# Reading a nanobody interface on a bacterial monooxygenase

How can a binder grip a surface where oily side chains lie beside charged ones? Covering nonpolar groups is generally favorable, but stripping water from a charge is costly unless a partner takes its place. This site, on an antibiotic biosynthesis monooxygenase from Bacillaceae, poses that problem for a nanobody.

Target sequence: MIITTFRIAVPEENAVGFEQKFSNRSKLVDQAPGFISFKLLKTKTTAGLEYILLTEWESREDHENWVRSRAHSKIHEAKTHNPLPGGITEVFEIICN

Starting nanobody: QVQLVESGGGLVQAGGSLRLSCVVSGSDSNLNNMGWYRQAPGKQRELVAAIISETFTKYVDSVKGRFTISKDNAKKTVYLQMNSLKPEDTADYFCNLFDLLGAGADVWGQGTQVTVSS

Folding the sequences together gives this model.
């Protein structure tokens, strides 16, 4: 089982609109094979307000299959180099619980 | 499936303006995961501007105050208004649909060329 995270800094004036985006989100990922859960996490650091989009999956392969199912471009030079400025993606293996 | 078609590129003098358009087909989204990227010859593709939510847009520092991203949900179109253009803005410009839950899974258009002459 794995956890994936996407961390992004959001200015406080934009916080309500950002949170509402996920309150009314499409539940398409919830139907993906191996999907377990989604949580939107909020924290405040010395650098400001941050959010983590957290998903849990039965396996790394299930998460990778979901990612591939969302890629629609067939352009050969289409690169996966696409961080939003300030966005960080991480993948964690669950060791115990 | 989802397709993105960019238009509005061309040749313009430094200090001039252009408006790029990106028409989205095959998606029911409200255009809240859309961005513009550019790639100059010999360089990596870079973010120019993104719509992340109804009230959250992001710009690279080099275009801040000169470029504006906007959308028209009824026309399923995303715009990039480019003012005070500089020769350094010369690039292929690409529209992008991104998915934050898809860990960067993307749809790209074919691009439109912008050339800024001095």
């Amino acid at each position: 089982m794995i956890i994936t995270t996407f961390r992004i800094a959001v200015p406080e004036e934009n916080a309500v609109g950002f949170e509402q985006k996920f309150s009314n989100r499409s539940k398409l990922v919830d139907q993906a094979p191996g999907f377990i859960s989604f949580k939107l996490l909020k924290t405040k650091t010395t650098a400001g307000l941050e959010y983590i989009l957290l998903t849990e999956w039965e396996s790394r392969e299930d998460h990778e299959n979901w990612v591939r199912s969302r890629a629609h471009s067939k352009i050969h030079e289409a690169k996966t180099h696409n961080p939003l400025p300030g966005g960080i993606t991480e993948v964690f293996e669950i060791i115990c619980n | 499936q989802v397709q993105l078609v960019e238009s509005g590129g061309g040749l313009v003098q430094a200090g001039g303006s252009l408006r790029l358009s990106c028409v989205v087909s095959g998606s029911d989204s409200n255009l809240n995961n859309m961005g513009w990227y550019r790639q100059a010859p010999g360089k990596q593709r870079e973010l120019v501007a993104a719509i992340i939510s109804e009230t959250f847009t992001k710009y690279v520092d080099s275009v801040k105050g000169r470029f504006t991203i906007s959308k028209d949900n009824a026309k399923k179109t995303v715009y990039l208004q480019m003012n005070s253009l500089k020769p350094e803005d010369t690039a292929d410009y690409f529209c992008n649909l991104f998915d934050l839950l898809g860990a960067g899974a993307d749809v790209w258009g074919q691009g439109t060329q912008v050339t800024v002459s001095s």

All structures and outcomes here come from computation, and none has been measured. Residues are numbered sequentially along each chain, not by an antibody scheme. Each candidate mutates the current lead, initially the starting nanobody, and is compared with it.

## D106G

Asp106, in the binder's CDR3 loop, only grazes target Ala71, His72 and Asn82. What does removing its side chain do?

Result: Computed binding rises sharply, and this candidate becomes the current lead. Gly106 lightly touches target Arg70 and Ala71, while binder Asn33 loses its hydrogen bond to target Lys21. No strong new contact explains the gain. Glycine may relieve backbone strain or remove a poorly paired charge.

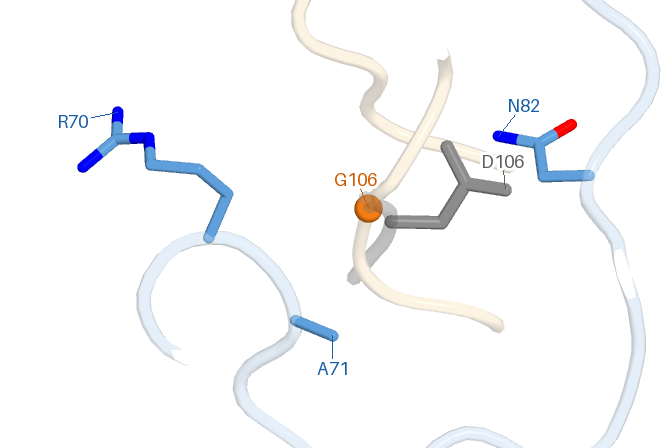
D106G near target Arg70, Ala71 and Asn82, with the old side chain gray, the new one orange and target residues blue. Throughout, dashed lines are the polar contacts of just the one model drawn; only those that persist from model to model count as bonds in the text.

## F56Q + L101F

In CDR2, Phe56 rests against target Val10, Pro11 and Asn14. In CDR3, Leu101 packs against target Phe38 and Leu53, and its backbone hydrogen-bonds to target Trp66. How do a polar residue at 56 and a ring at 101 fare?

Result: The pair is predicted to be very harmful, and no reliable pose emerges. Lost nonpolar contact at 56 or crowding at 101 could be responsible.

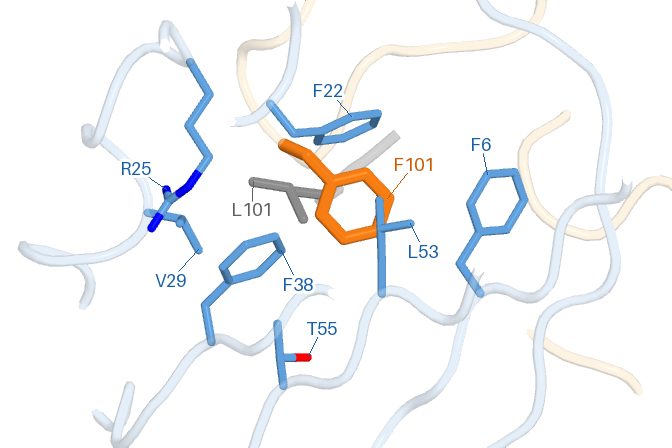
L101F among target Phe6, Phe22, Phe38 and Leu53.

## S29A

Ser29, in CDR1, makes no lasting contact with the target. Does its hydroxyl matter?

Result: The mutation is predicted to be harmless but no improvement, so it is not kept. Ala29 also lacks steady contact, which probably explains the indifference. Binder Asn33 regains its hydrogen bond to target Lys21 without evident benefit.

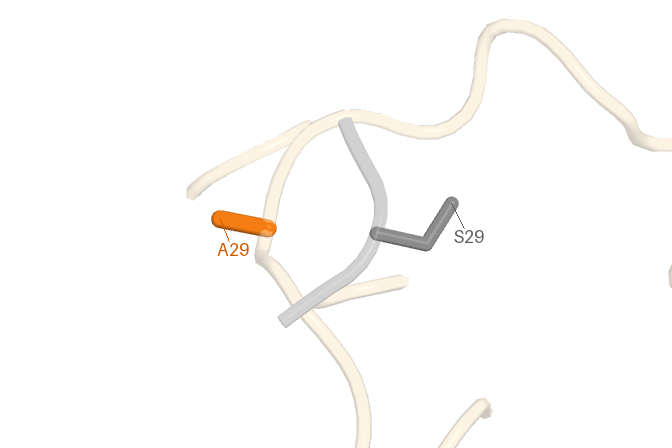
S29A, with the old binder laid onto the new pose and no target residue close enough to draw.

## A103G + G106D

Binder Ala103 brushes target His63, Val67, Asn82, Leu84 and Thr89, and Gly106 brushes target Arg70 and Ala71. What if 103 shrinks while aspartate returns to 106?

Result: Computed binding falls steeply. Gly103 grazes only target Thr89, Asp106 makes only light contacts, and binder Leu101 loses its hydrogen bond to target Trp66, although the Asn33 bond reappears. Undoing D106G probably accounts for some of the loss, but the share due to A103G is unknown.

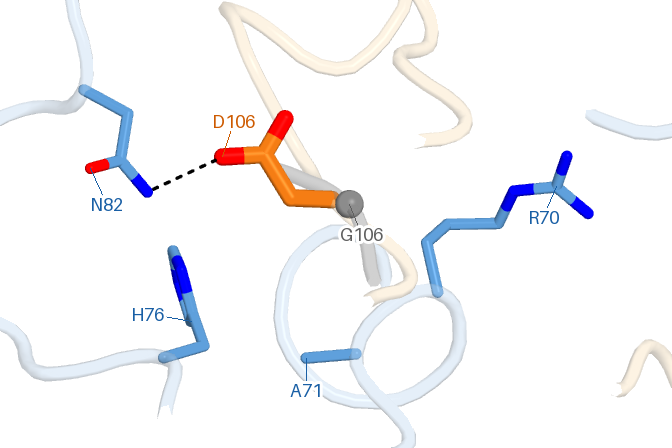
G106D near target Arg70, Ala71, His76 and Asn82.

## T55D + F98P

Thr55, in CDR2, just reaches target Asn14, while Phe98, in CDR3, lies against target Pro85. What follows from an acid at 55 and a proline at 98?

Result: The combination is predicted to do severe harm, leaving no dependable pose. Proline removes an aromatic ring and restricts the backbone, either of which could unsettle CDR3. The new charge may contribute too.

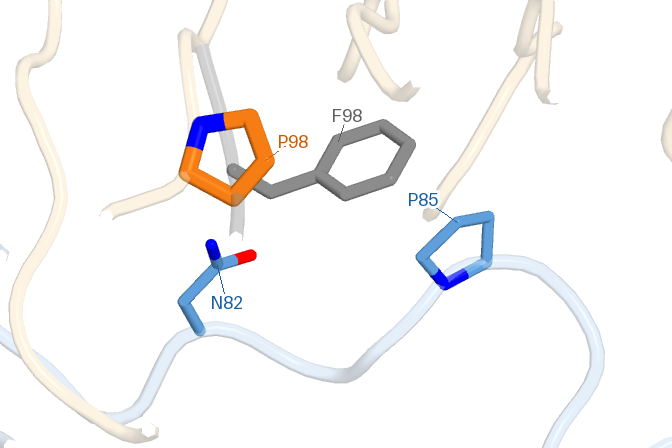
F98P near target Asn82 and Pro85, with the variant laid onto the earlier design's pose.

## L100V

Binder Leu100 nestles against target Phe6, Phe22 and Leu53. Can a shorter hydrophobic side chain do the same job?

Result: Computed binding goes down by a wide margin. Val100 meets target Lys21 and Phe22 but no longer packs on Phe6 or Leu53. Other contacts rearrange, and binder Tyr37 loses its hydrogen bond to the backbone of target Pro83. Valine seems too short to reach the strand residues in this nonpolar pocket.

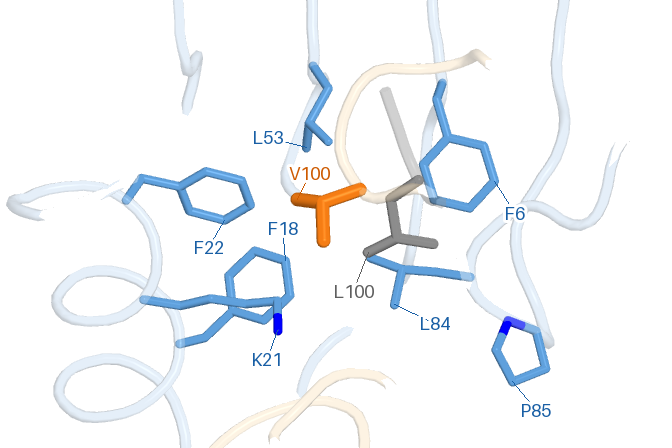
L100V with target Phe6, Lys21, Phe22 and Leu53.

## A50I + F98L

Binder Ala50, in CDR2, and Phe98 both pack against target Pro85. What happens when the first grows and the second loses its ring?

Result: A large drop in computed binding follows, with no trustworthy pose. Isoleucine may crowd the target's proline, or leucine may be a poor substitute for a flat ring. The two effects cannot be separated.

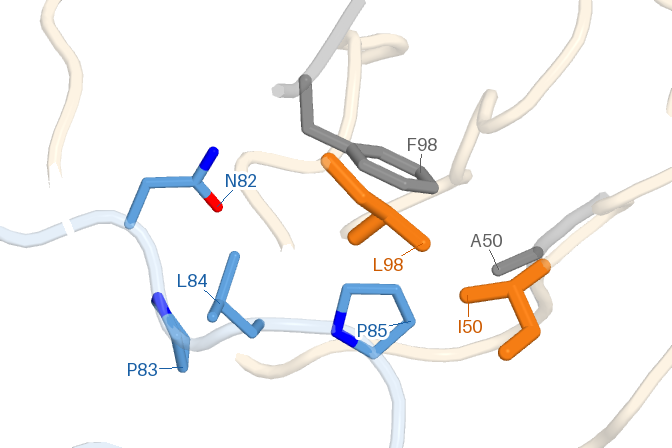
A50I + F98L beside target Asn82, Pro83, Leu84 and Pro85, with the variant laid onto the earlier design's pose.

## I52L

Ile52, in CDR2, contacts target Phe18 and Pro85 and makes a backbone hydrogen bond to target Lys21. Does the position of its branch matter?

Result: Computed binding holds about level, and the current lead stays. Leu52 keeps the hydrogen bond and the Pro85 contact. It gives up target Phe18, but binder Phe56 now packs there, perhaps compensating.

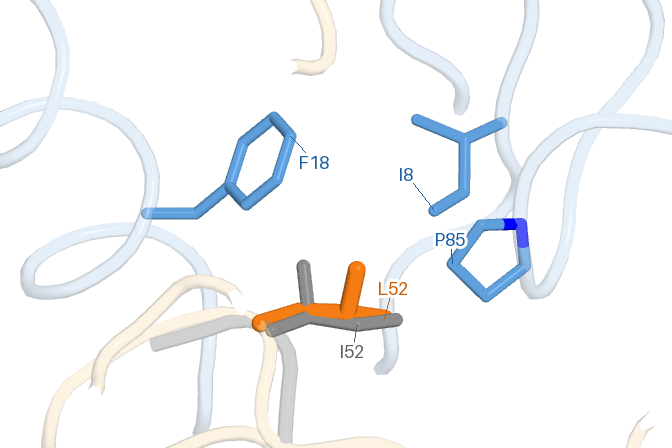
I52L near target Ile8, Phe18 and Pro85.

## G102Y

Binder Gly102 sits in light contact with target Trp66, Val67 and Arg70. What does a large aromatic side chain do here?

Result: It is predicted to be harmful. Tyr102 packs against target Val29 and Trp66, but its neighbors pay. Binder Asp99 loses its salt bridge to target Arg70, Leu100 trades target Leu53 for Phe18, and Leu101 loses its hydrogen bond to target Trp66. The ring apparently pushes the loop out of place.

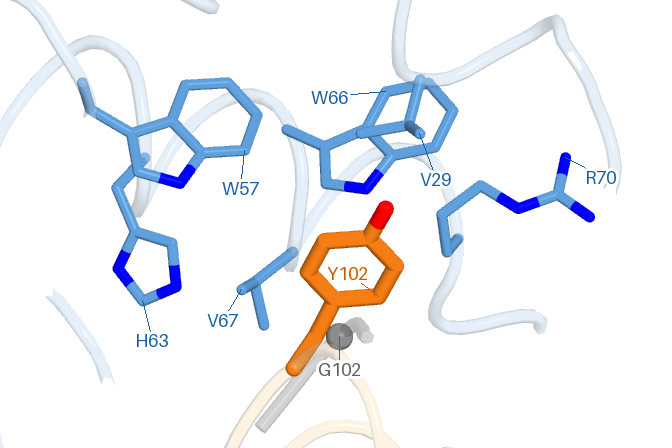
G102Y among target Val29, Trp66, Val67 and Arg70.

## F56L + A103T

Binder Phe56 covers target Val10, Pro11 and Asn14, while Ala103 skims several target residues, including Val67 and Thr89. How do leucine and threonine compare?

Result: Computed binding goes down. Leu56 keeps target Val10 and Asn14 but misses Pro11, and Thr103 makes only glancing contacts. Binder Thr55 and Lys58 gain hydrogen bonds, yet these may not repay the lost packing. Neither mutation can be singled out.

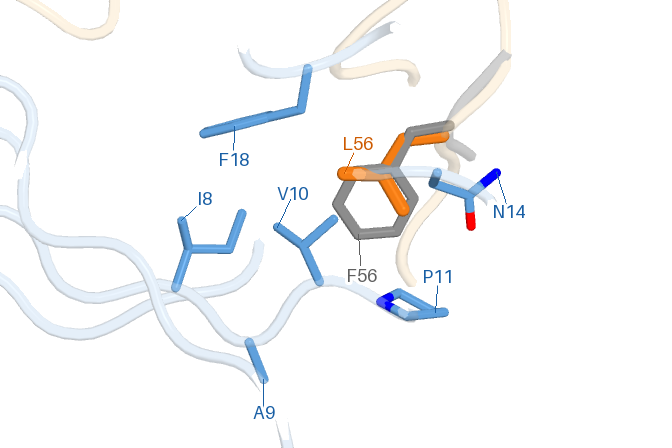
F56L near target Val10, Pro11, Asn14 and Phe18.

## G102A

Binder Gly102 still only skims target Trp66, Val67 and Arg70. What does adding one methyl group do?

Result: The mutation is predicted to be helpful, and the current lead now carries it. Ala102 packs against all three helix residues. Together with the tyrosine result, this suggests a small gap that a methyl fills and a ring overfills.

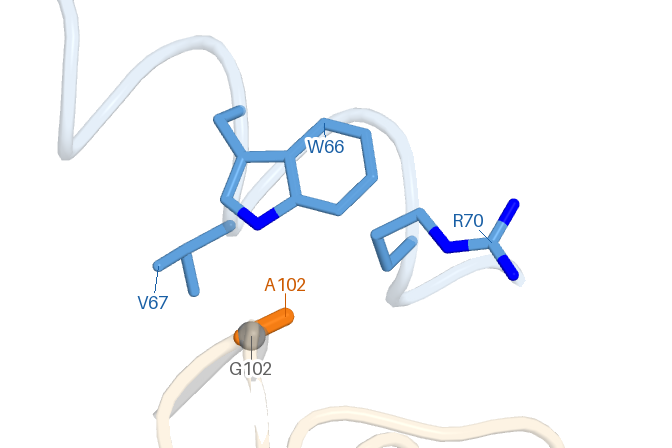
G102A beside target Trp66, Val67 and Arg70.

## F98Q

In the current lead, binder Phe98 packs against target Leu84. Can a polar amide stand in for the ring?

Result: Computed binding declines. Gln98 hydrogen-bonds to the backbone of target Pro83, and binder Asp28 gains a salt bridge to target Arg70. These additions apparently do not make up for the ring's packing against Leu84.

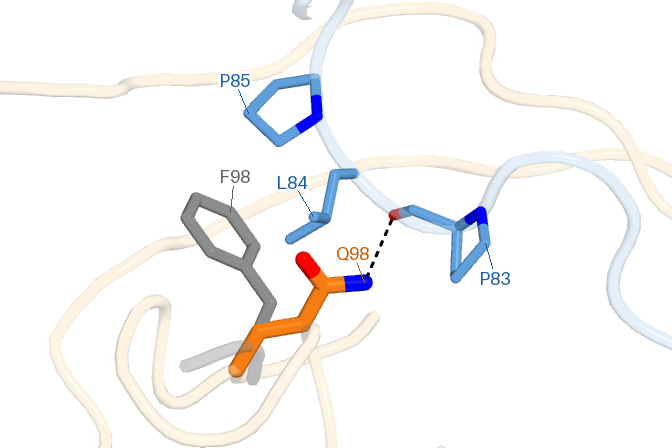
F98Q near target Pro83, Leu84 and Pro85.

## F56D + G106R

Binder Phe56 lies over target Val10, Pro11 and Asn14, and Gly106 grazes target Arg70, Ala71 and His72. What do charges at both positions bring?

Result: The pair is predicted to be strongly harmful. The pose shifts, Asp56 has no stable contact, and Arg106 packs on target Asn82. New contacts form elsewhere, but binder Leu47, Ile52 and Leu100 lose target Pro85, Phe18 and Phe6, respectively. Either mutation could be disrupting the nonpolar packing.

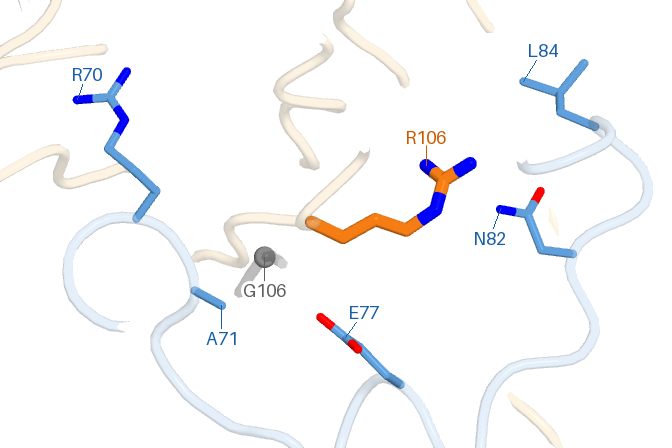
G106R near target Arg70, Ala71, Glu77 and Asn82.

## T55L

Binder Thr55 makes faint contact with target Asn14 and Gly17. What does a longer, nonpolar side chain change?

Result: Computed binding is essentially unchanged, and the mutation is set aside. Leu55 packs on target Gly17, Phe18 and Lys21 and makes a backbone hydrogen bond to Asn14. However, binder Asn32 and Ile52 lose their hydrogen bonds to Lys21, and Ile52 leaves Phe18. The gains and losses seem to cancel.

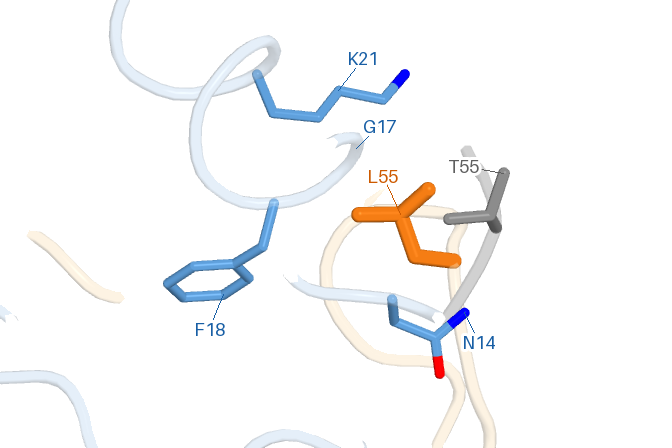
T55L with target Asn14, Gly17, Phe18 and Lys21.

## D99K

Binder Asp99 forms a salt bridge with target Arg70. What is the effect of reversing its charge?

Result: Computed binding plunges, and no credible pose is found. Lysine would replace attraction to the arginine with repulsion, the likeliest explanation.

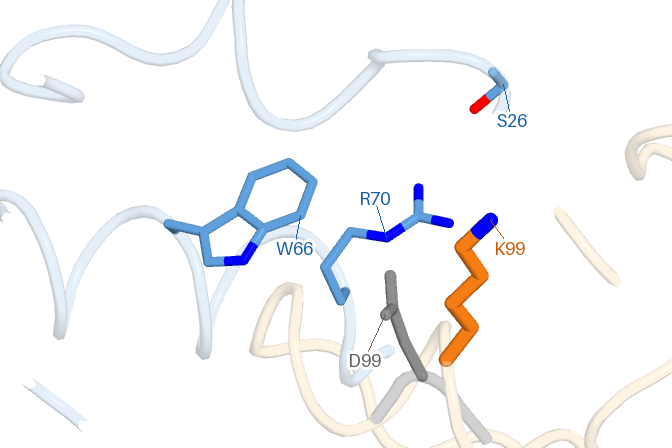
D99K near target Ser26, Trp66 and Arg70, with the variant laid onto the earlier design's pose.

## F98V

Binder Phe98 rests on target Leu84. Is a compact hydrophobic side chain enough?

Result: The change is predicted to be very harmful, and the pose becomes uncertain. Since every replacement at 98 has fared worse, alone or in a pair, the ring's size and shape probably matter beyond its hydrophobicity.

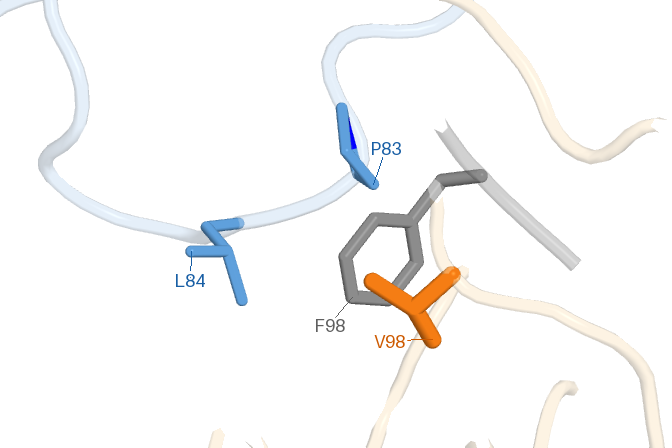
F98V near target Pro83 and Leu84.

## N33S + A103I

Asn33, in CDR1, barely reaches target Lys21, and binder Ala103 brushes target Val67 and Thr89. What comes of shortening the first and enlarging the second?

Result: Computed binding goes up, making this the current lead. Ser33 hydrogen-bonds to target Lys21, and Ile103 packs against target Phe6, Pro83 and Thr89. Isoleucine plausibly fills nonpolar space that glycine, alanine and threonine leave open, but neither mutation is tested alone, so the credit belongs to the pair.

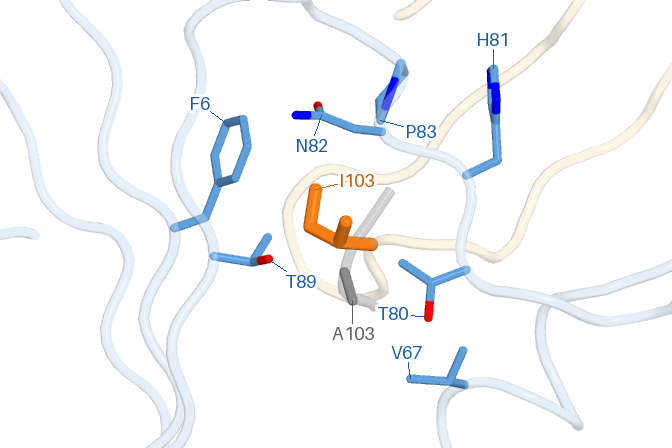
A103I among target Phe6, Val67, Pro83 and Thr89.

## What this target asks of a binder

The best design carries N33S + G102A + A103I + D106G. Its modelled interface is confident, and its computed binding is far better than that of the starting nanobody.

Final nanobody: QVQLVESGGGLVQAGGSLRLSCVVSGSDSNLNSMGWYRQAPGKQRELVAAIISETFTKYVDSVKGRFTISKDNAKKTVYLQMNSLKPEDTADYFCNLFDLLAIGAGVWGQGTQVTVSS

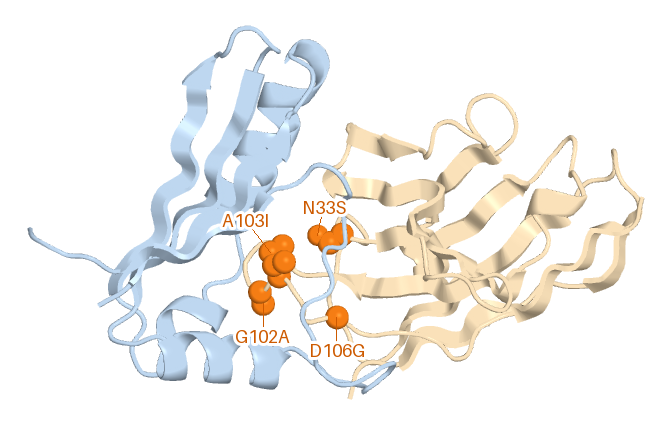
The final complex, with the target pale blue, the binder pale orange and side chains that differ from the start as orange spheres.

The predictions favor a closely fitted, mostly nonpolar CDR3. Binder Phe98 covers target Pro83 and Leu84, while Leu100, Leu101 and Ile103 together pack against target Phe6, Phe22, Phe38, Leu53 and Thr89. Asp99 supplies the negative partner for target Arg70. Position 102 does best with a methyl against the target's helix, and 106 with glycine.

Around this core, the models support a hydrophobic residue at binder position 52, hydrogen bonds from CDR1 to target Lys21 and, less certainly, a ring at 56 over target Val10 and Pro11. Binder positions 29 and 55 tolerate some change.

The predictions argue against losing the ring at 98, a positive charge at 99, a shorter side chain at 100, a bulky ring at 102 and a charged residue at 106. New contacts appear to be worth little when they displace the packing and hydrogen bonds already in place.